Side-chain recognition between a minibinder and a YCII-related domain-containing protein

The target, a YCII-related domain-containing protein or one domain of it, had this sequence: MEAPMKYLILIQSNERSLAVWETLSEQQRFEFGRGHLQLSEEMAKAGVLVSSEGLGDPSLARWVSVRDGKTVASDGPFAEVKEHLAGFYLIDVESLDEAIGWAAKVPDAAYTEVEVRPVLDMSEWEF

The starting design, a three-helix minibinder of 68 residues, had this sequence: SREAPIARFVELILEGFRELRPNEFMALFLREMRRALRELAALGEDPEEGIEEAFRIMSRRIEEYAAQ

Predicted complex (target, then binder):
Amino acid sequence: MEAPMKYLILIQSNERSLAVWETLSEQQRFEFGRGHLQLSEEMAKAGVLVSSEGLGDPSLARWVSVRDGKTVASDGPFAEVKEHLAGFYLIDVESLDEAIGWAAKVPDAAYTEVEVRPVLDMSEWEF
Amino acid sequence: SREAPIARFVELILEGFRELRPNEFMALFLREMRRALRELAALGEDPEEGIEEAFRIMSRRIEEYAAQ
Repeated sequence: MEAPMKYLILIQSNERSLAVWETLSEQQRFEFGRGHLQLSEEMAKAGVLVSSEGLGDPSLARWVSVRDGKTVASDGPFAEVKEHLAGFYLIDVESLDEAIGWAAKVPDAAYTEVEVRPVLDMSEWEF
Repeated sequence: SREAPIARFVELILEGFRELRPNEFMALFLREMRRALRELAALGEDPEEGIEEAFRIMSRRIEEYAAQ
């Protein structure tokens, strides 16, 4: 019996996606929101939705590192960081092709791109 | 009546178009849609019909606004 396969559908925010958003009419932005709601309900009815979330603006983020055993936290993204996760769907499906089929329905895919990436199944790894 | 949850949702979203950054808008949209769905269900209404009506009302009002 084959284990279920989980995939993340990752929605990025970058200069291109923000520029596209600025060009959308009110009707297009409304349909964007409608598309996300409808997709989330379709995934749930199909039994494939594990979770989904939208993330806050990148300016709310803190960047954390450890230097000489001390925690260092800085505000916001570095100027050279160009990609920020805006949201995700975590789905449990039978194949990559199925995951791609779901990802194609994400409204962002019509204007920019979304990323489909498998979640590693660590249950089979030996330590 | 089912008109009140739908009308409130539509008004909040129309105001949000001009006031909010994209992530804030999407958070408002999802939160208020789910609230309206809960209110419609509590009234015994079919939430899917309420969603479709909200979209029709919103689309009509956006078209009326753009025509001015």

The site spanned both helices and strands of the target. The helical part offered the nonpolar side chains of L18, W21, F30, F32 and L37 among charged ones such as E26, R29, R34 and E41. The strands contributed I11, S52, E53, G54 and Y89, with a loop running on from L55 to D57. Every structure and every judgement of binding here came from computation, not from experiment. Each mutant was made from the best design so far, the incumbent, and compared with it.

The first mutant, F17Y, added a hydroxyl to an aromatic ring in helix 1 of the binder. The starting design could not be placed reliably on the target, so F17 had no known partners. The mutation was predicted to be tolerated, with no real gain, and was not kept. The mutant also lacked a settled position, leaving no contacts to interpret.

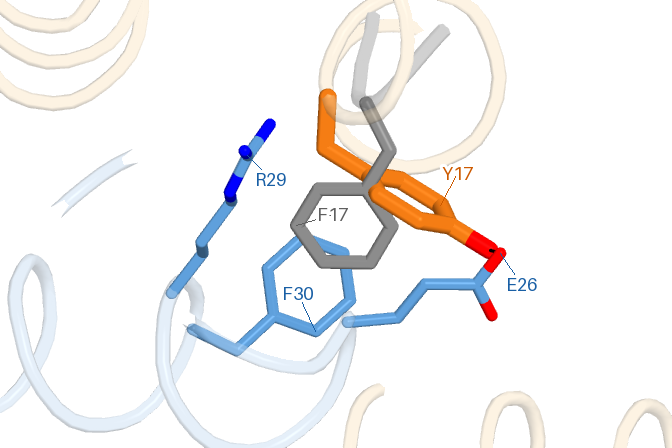
F17Y is shown with target E26, R29 and F30, the old side chain in gray, the new one in orange and the target's residues in blue. In every panel, a dashed line is a polar contact in that particular model; the discussion ignores those that don't recur across predictions.

N23V replaced a polar amide in binder helix 2, likewise without assignable contacts, with a small branched hydrocarbon. It was predicted to be damaging. Placement remained uncertain, so contacts could not explain the loss, although valine's branching close to the backbone may have suited this position poorly.

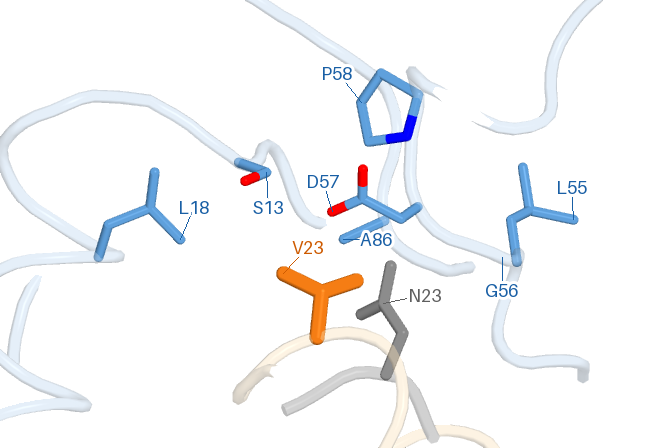
N23V is shown with target L18, L55, D57 and A86.

N23W put a large indole ring in place of the same asparagine. This mutant was predicted to be neutral, and the starting design remained the incumbent. Again no dependable binding mode emerged. Since tryptophan was accepted, loss of the amide alone seemed unlikely to account for the valine result.

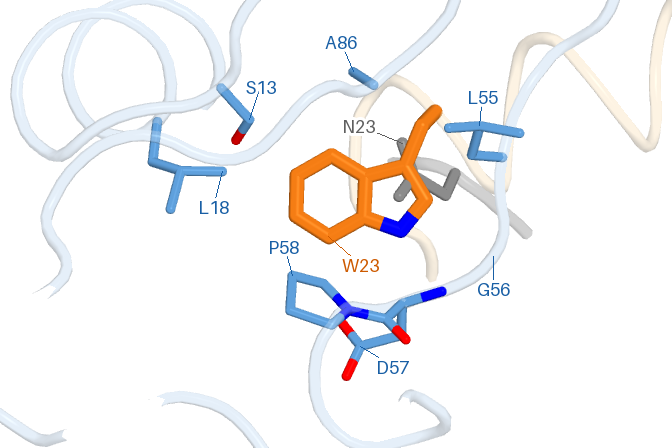
N23W appears among target S13, L18, L55, D57 and A86.

In binder helix 3, E52Q removed the charge of a glutamate with no known partner while preserving its shape. The prediction was for essentially no change, and the mutation was set aside. The binder still had no well-defined position from which to read a reason.

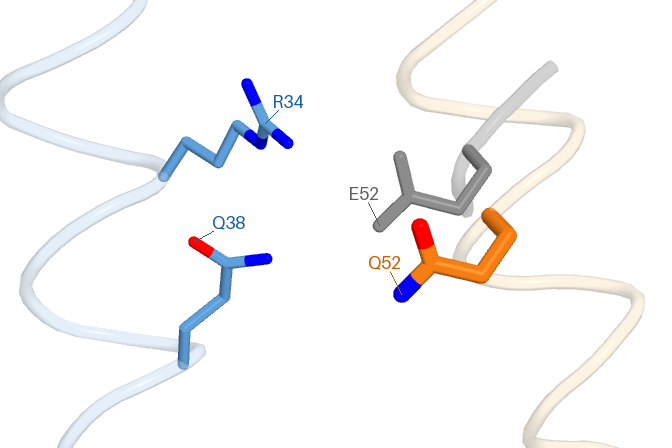
E52Q is drawn with target R34 and Q38.

F25L exchanged an aromatic ring in binder helix 2, its contacts also undefined, for a smaller aliphatic side chain. It was predicted to be strongly advantageous, and the mutant became the incumbent. The binder now took up a credible position, with L25 resting against target W21 and G33. Leucine probably fitted a space where the larger, rigid ring had kept the helix from seating.

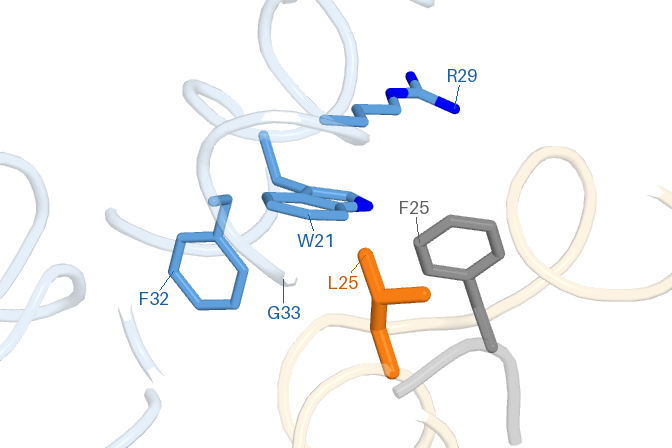
F25L is shown with target W21, R29, F32 and G33.

M26Q altered the next binder residue, a methionine that lay against target I11, H36, E53, G54 and Y89. The mutation was predicted to be severely damaging. The binder lost its defined placement. Glutamine has nearly the reach of methionine, so the likely fault was polarity: an enclosed amide gives up water and may find no hydrogen bonds in return.

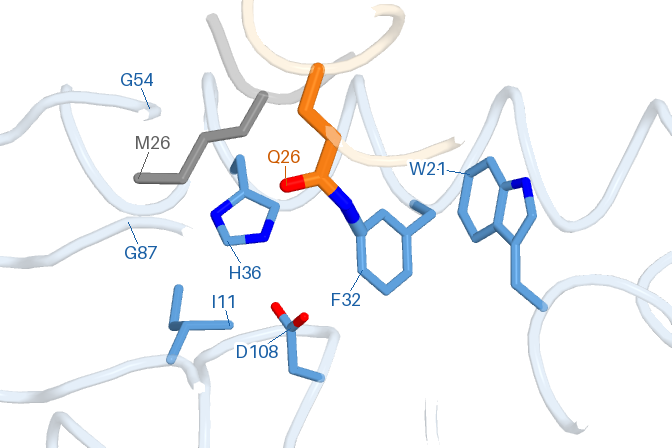
M26Q appears with target I11, W21, F32, H36 and G54.

E52L returned to helix 3, where the binder's glutamate made no lasting contact with the target. Leucine there was predicted to be damaging. It found no steady partner either, so the contacts did not explain the result. Given the earlier tolerance of glutamine, the position may have preferred a polar side chain, charged or not.

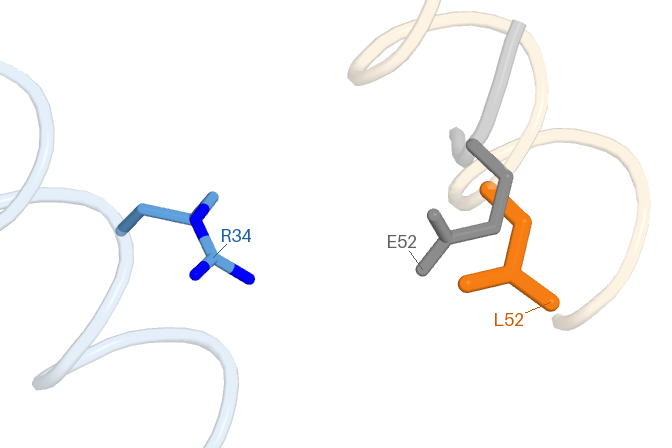
E52L is drawn with target R34.

R34Y replaced a binder arginine in helix 2 that formed a salt bridge with target E53 and hydrogen bonds to the side chain and backbone of target S52. The exchange was predicted to be highly damaging, and no reliable arrangement of the complex remained. Tyrosine presumably could not stand in for a flexible, positively charged group able to donate hydrogen bonds in several directions.

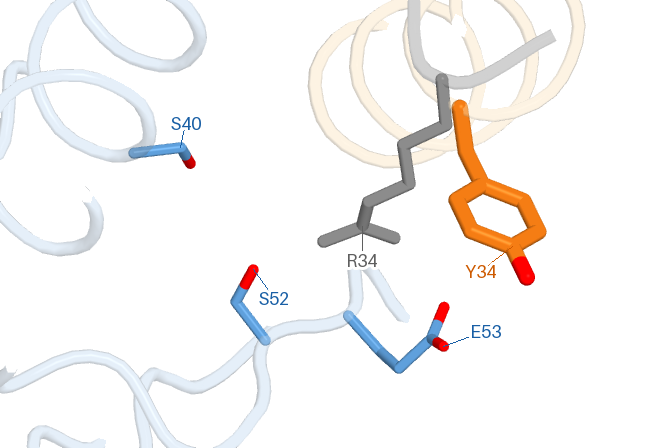
Binder R34Y is shown with target S40, S52 and E53.

F17V shortened the helix 1 phenylalanine, which in the incumbent leaned on target E26 and F30. Predicted to be advantageous by a large margin, it was carried forward with F25L. V17 kept both partners and added target R29. Binder L25 also reached R29, while binder I62 met target E26 and Q27. In exchange, binder R18 lost its salt bridge to target E26, L25 left target G33, and binder R34 lost its bond to the backbone of target S52. The smaller residue probably let the binder settle closer to this target helix, as neither phenylalanine nor tyrosine would have allowed.

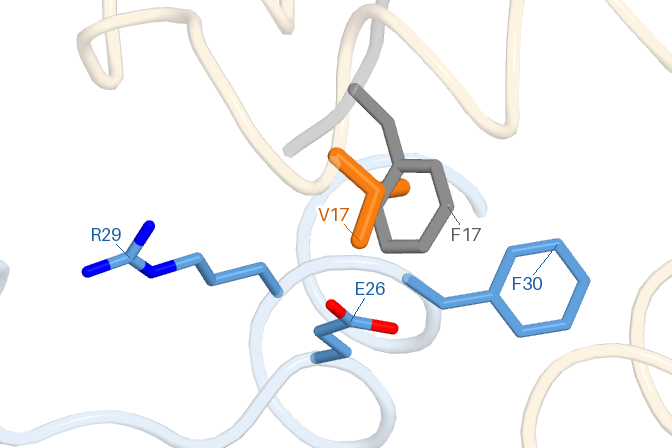
F17V appears with target E26, R29 and F30.

P22K put a long, charged side chain at the start of binder helix 2, where proline nestled against target L18, W21 and F32. It was predicted to be very damaging. The lysine left L18 but kept the two aromatic partners, touched target S13, bonded to the backbone of target Q12 and paired with target D108. Elsewhere some polar bonds returned, while binder V17 and Y65 lost contact with target R29 and E26, respectively. The added bonds apparently could not repay the cost of placing a charge in a nonpolar niche and losing proline's compact ring.

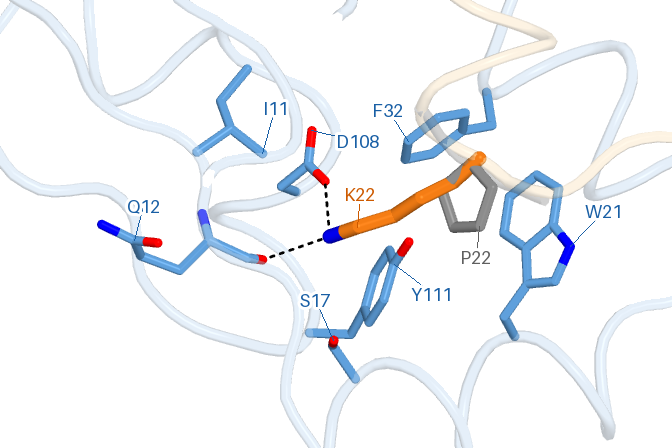
P22K is drawn with target Q12, W21, F32 and D108.

L37R introduced a positive charge farther along helix 2, at a binder leucine that then had no persistent target contact. It was predicted to be tolerated but no better, so leucine stayed. The arginine formed a salt bridge with target E41. Such a pair, if exposed, may gain little, because water already solvates both charges well.

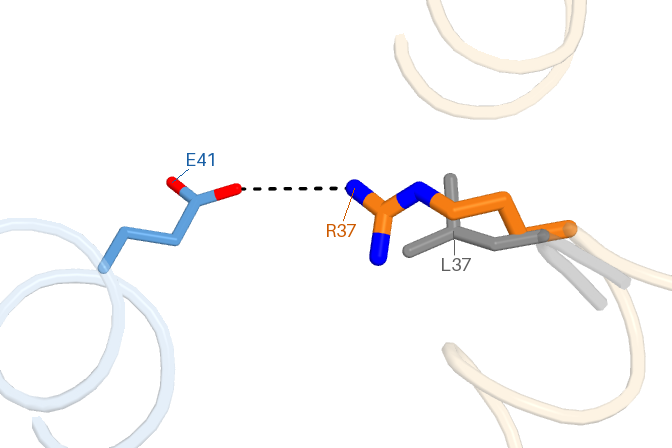
Binder L37R is shown with target E41.

F29L trimmed a ring in binder helix 2 that spread across target F30, G33, R34 and L37. This mutant was predicted to be severely damaging. Leucine held only G33 and L37. Binder I13 and F55 also lost target F30, and binder L25 lost target R29, losses that new contacts by binder R21 and R34 did not offset. The broad ring probably covered the flat patch at target G33 and supported the packing around F30. The same substitution that had helped at position 25 thus seemed to leave a gap one turn away.

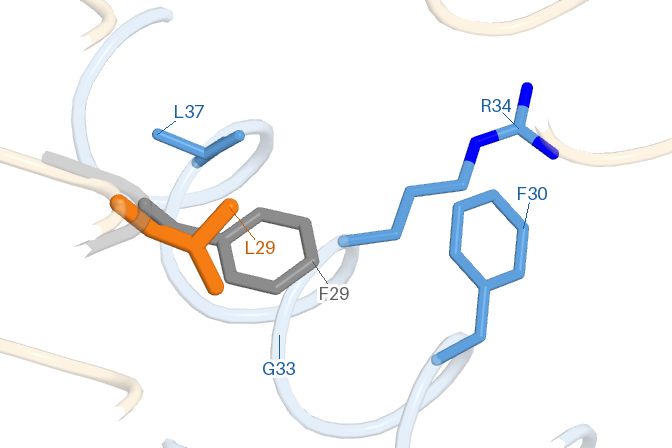
F29L appears with target F30, G33, R34 and L37.

L25G removed the binder side chain that now touched target W21 and R29. The effect was predicted to be strongly damaging, and the binder could no longer be placed with confidence. Glycine likely left a cavity and loosened the helix. Together with the phenylalanine result, this suggested a space that needed filling, but only by a nonpolar group of moderate size.

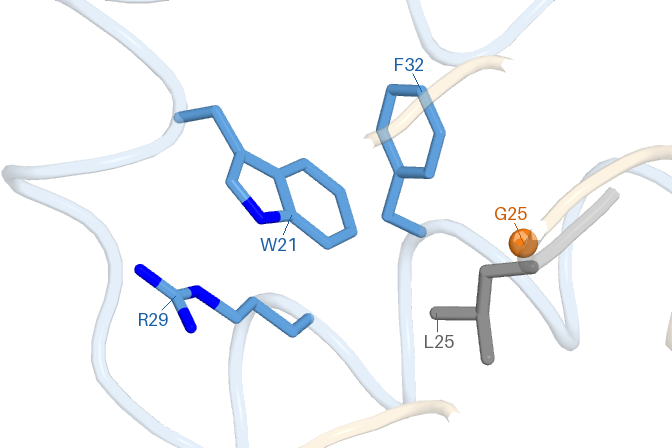
L25G is drawn with target W21, R29 and F32.

P22V replaced the binder proline lying against target L18, W21 and F32 with a nonpolar residue of similar size. Valine was predicted to be highly damaging. It retained W21 and F32 but not L18, and binder Y65 parted from target E26. Lysine had incurred the same losses, which pointed to proline's particular shape and backbone restraint as more important than the mere absence of charge.

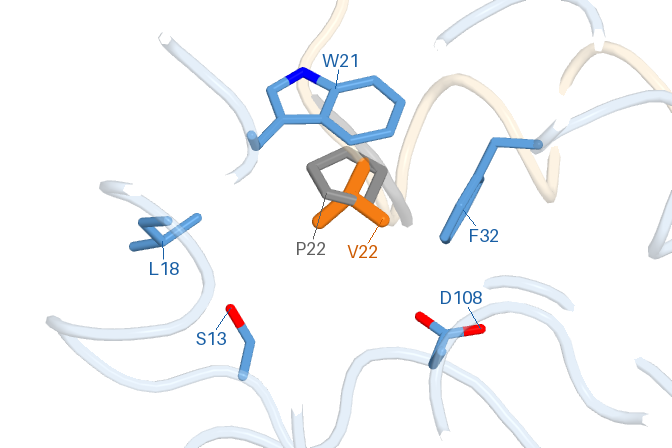
P22V is shown with target L18, W21 and F32.

R18L removed a charge from binder helix 1, where the arginine touched target E26 without a salt bridge. The mutation was predicted to be damaging. Leucine kept that contact, and binder R21 gained one with target L18, so the contacts gave no clear cause. A positive side chain may simply have been the better neighbour for an acidic one.

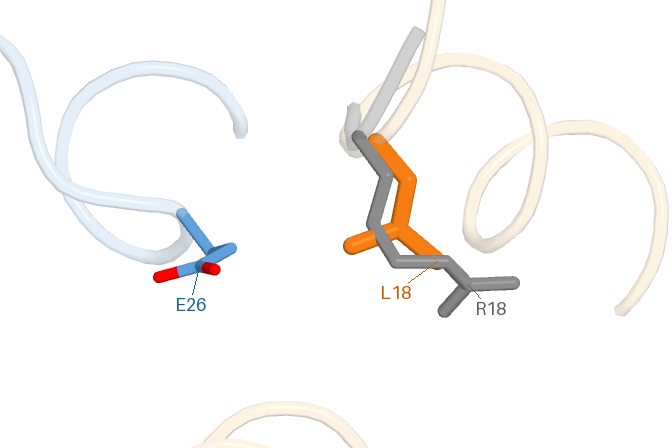
R18L appears with target E26.

A27Y placed a large aromatic group in binder helix 2, where alanine sat against target G54. It was predicted to be damaging by a wide margin. Despite its size, the tyrosine only grazed G54. A glycine lets a helix come very close to a strand, and there was probably room for little more than a methyl group.

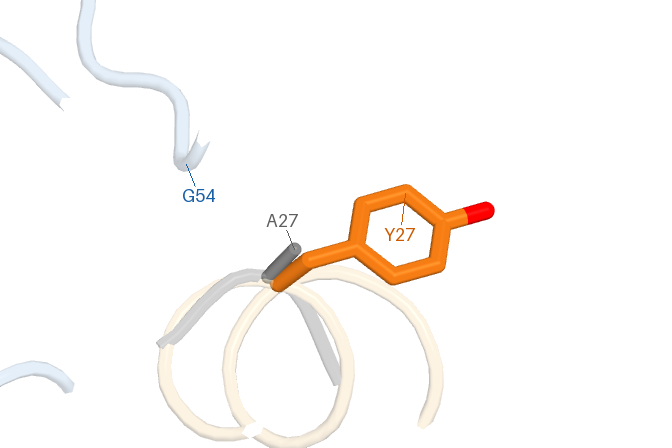
A27Y is drawn with target G54.

M33G deleted a side chain in binder helix 2 that rested on target L37. The mutation was predicted to be advantageous and joined F25L and F17V in the incumbent. The glycine hardly reached L37, but binder F9 now did. Binder L30 gained target E53 and binder R34 bonded to target S40, while binder I13 and Y65 lost target F30 and E26, respectively. Removing the methionine may have allowed a closer fit that outweighed glycine's usual cost in a helix.

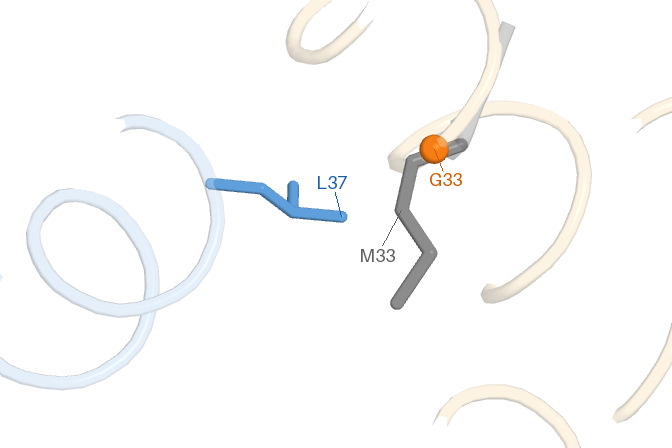
M33G is shown with target L37.

F9M exchanged that helix 1 ring, now in contact with target L37, for a flexible thioether. It was predicted to be tolerated, without benefit, and was not adopted. Methionine scarcely met L37, and binder V17, F29 and F55 lost contact with target R29, L37 and Q38, respectively. The contacts did not explain why these losses cost so little.

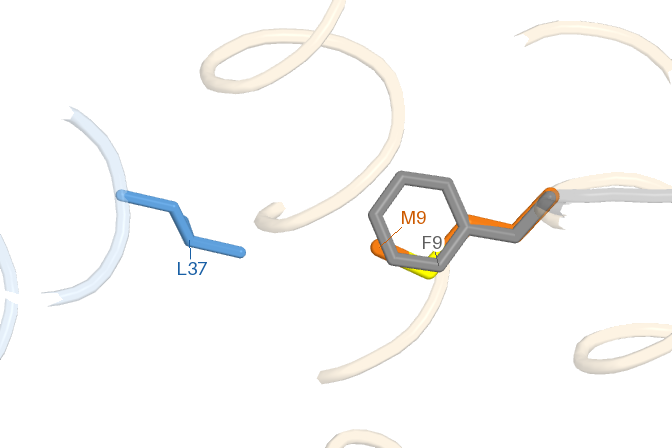
F9M appears with target L37.

The best design overall carried F17V, F25L and M33G. It had a confidently modelled interface and was predicted to bind far better than the starting design. Its sequence was: SREAPIARFVELILEGVRELRPNELMALFLREGRRALRELAALGEDPEEGIEEAFRIMSRRIEEYAAQ

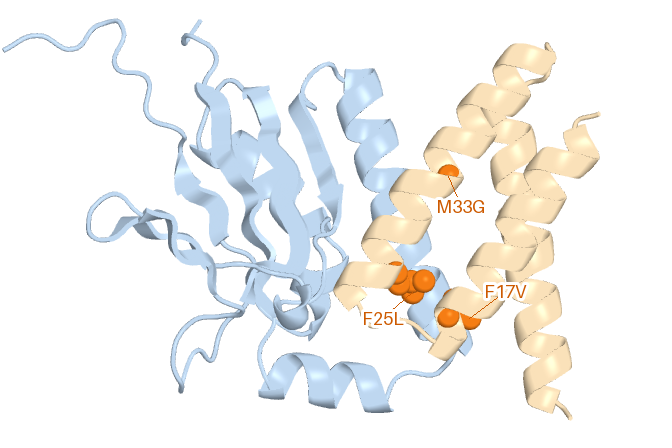
The whole final complex is shown with the target in pale blue, the binder in pale orange and the changes F17V, F25L and M33G as orange spheres.

Against this target, the predictions favored an interface carried by binder helix 2, with each side chain sized to its place. They favored proline at 22 against target L18, W21 and F32, a medium aliphatic residue at 25 beside target W21, and methionine at 26 reaching target I11 and Y89. Position 27 did best small over target G54, position 29 aromatic across target F30 to L37, and position 33 with glycine in place of methionine. Arginine at 34 supplied hydrogen bonds to target S40 and S52. On the flank, a compact nonpolar residue at 17 and arginine at 18 suited the region around target E26, while binder F55, M58 and I62, never varied, covered target F30 in the model.

The predictions disfavored aromatic bulk at binder positions 17, 25 and 27, too little side chain at 25 or 29, an amide at 26, leucine at 18 or 52, and the tested replacements of binder P22 and R34. Salt bridges introduced at binder positions 22 and 37 brought no net benefit, and every predicted gain came from a smaller side chain that appeared to let the surfaces fit more closely.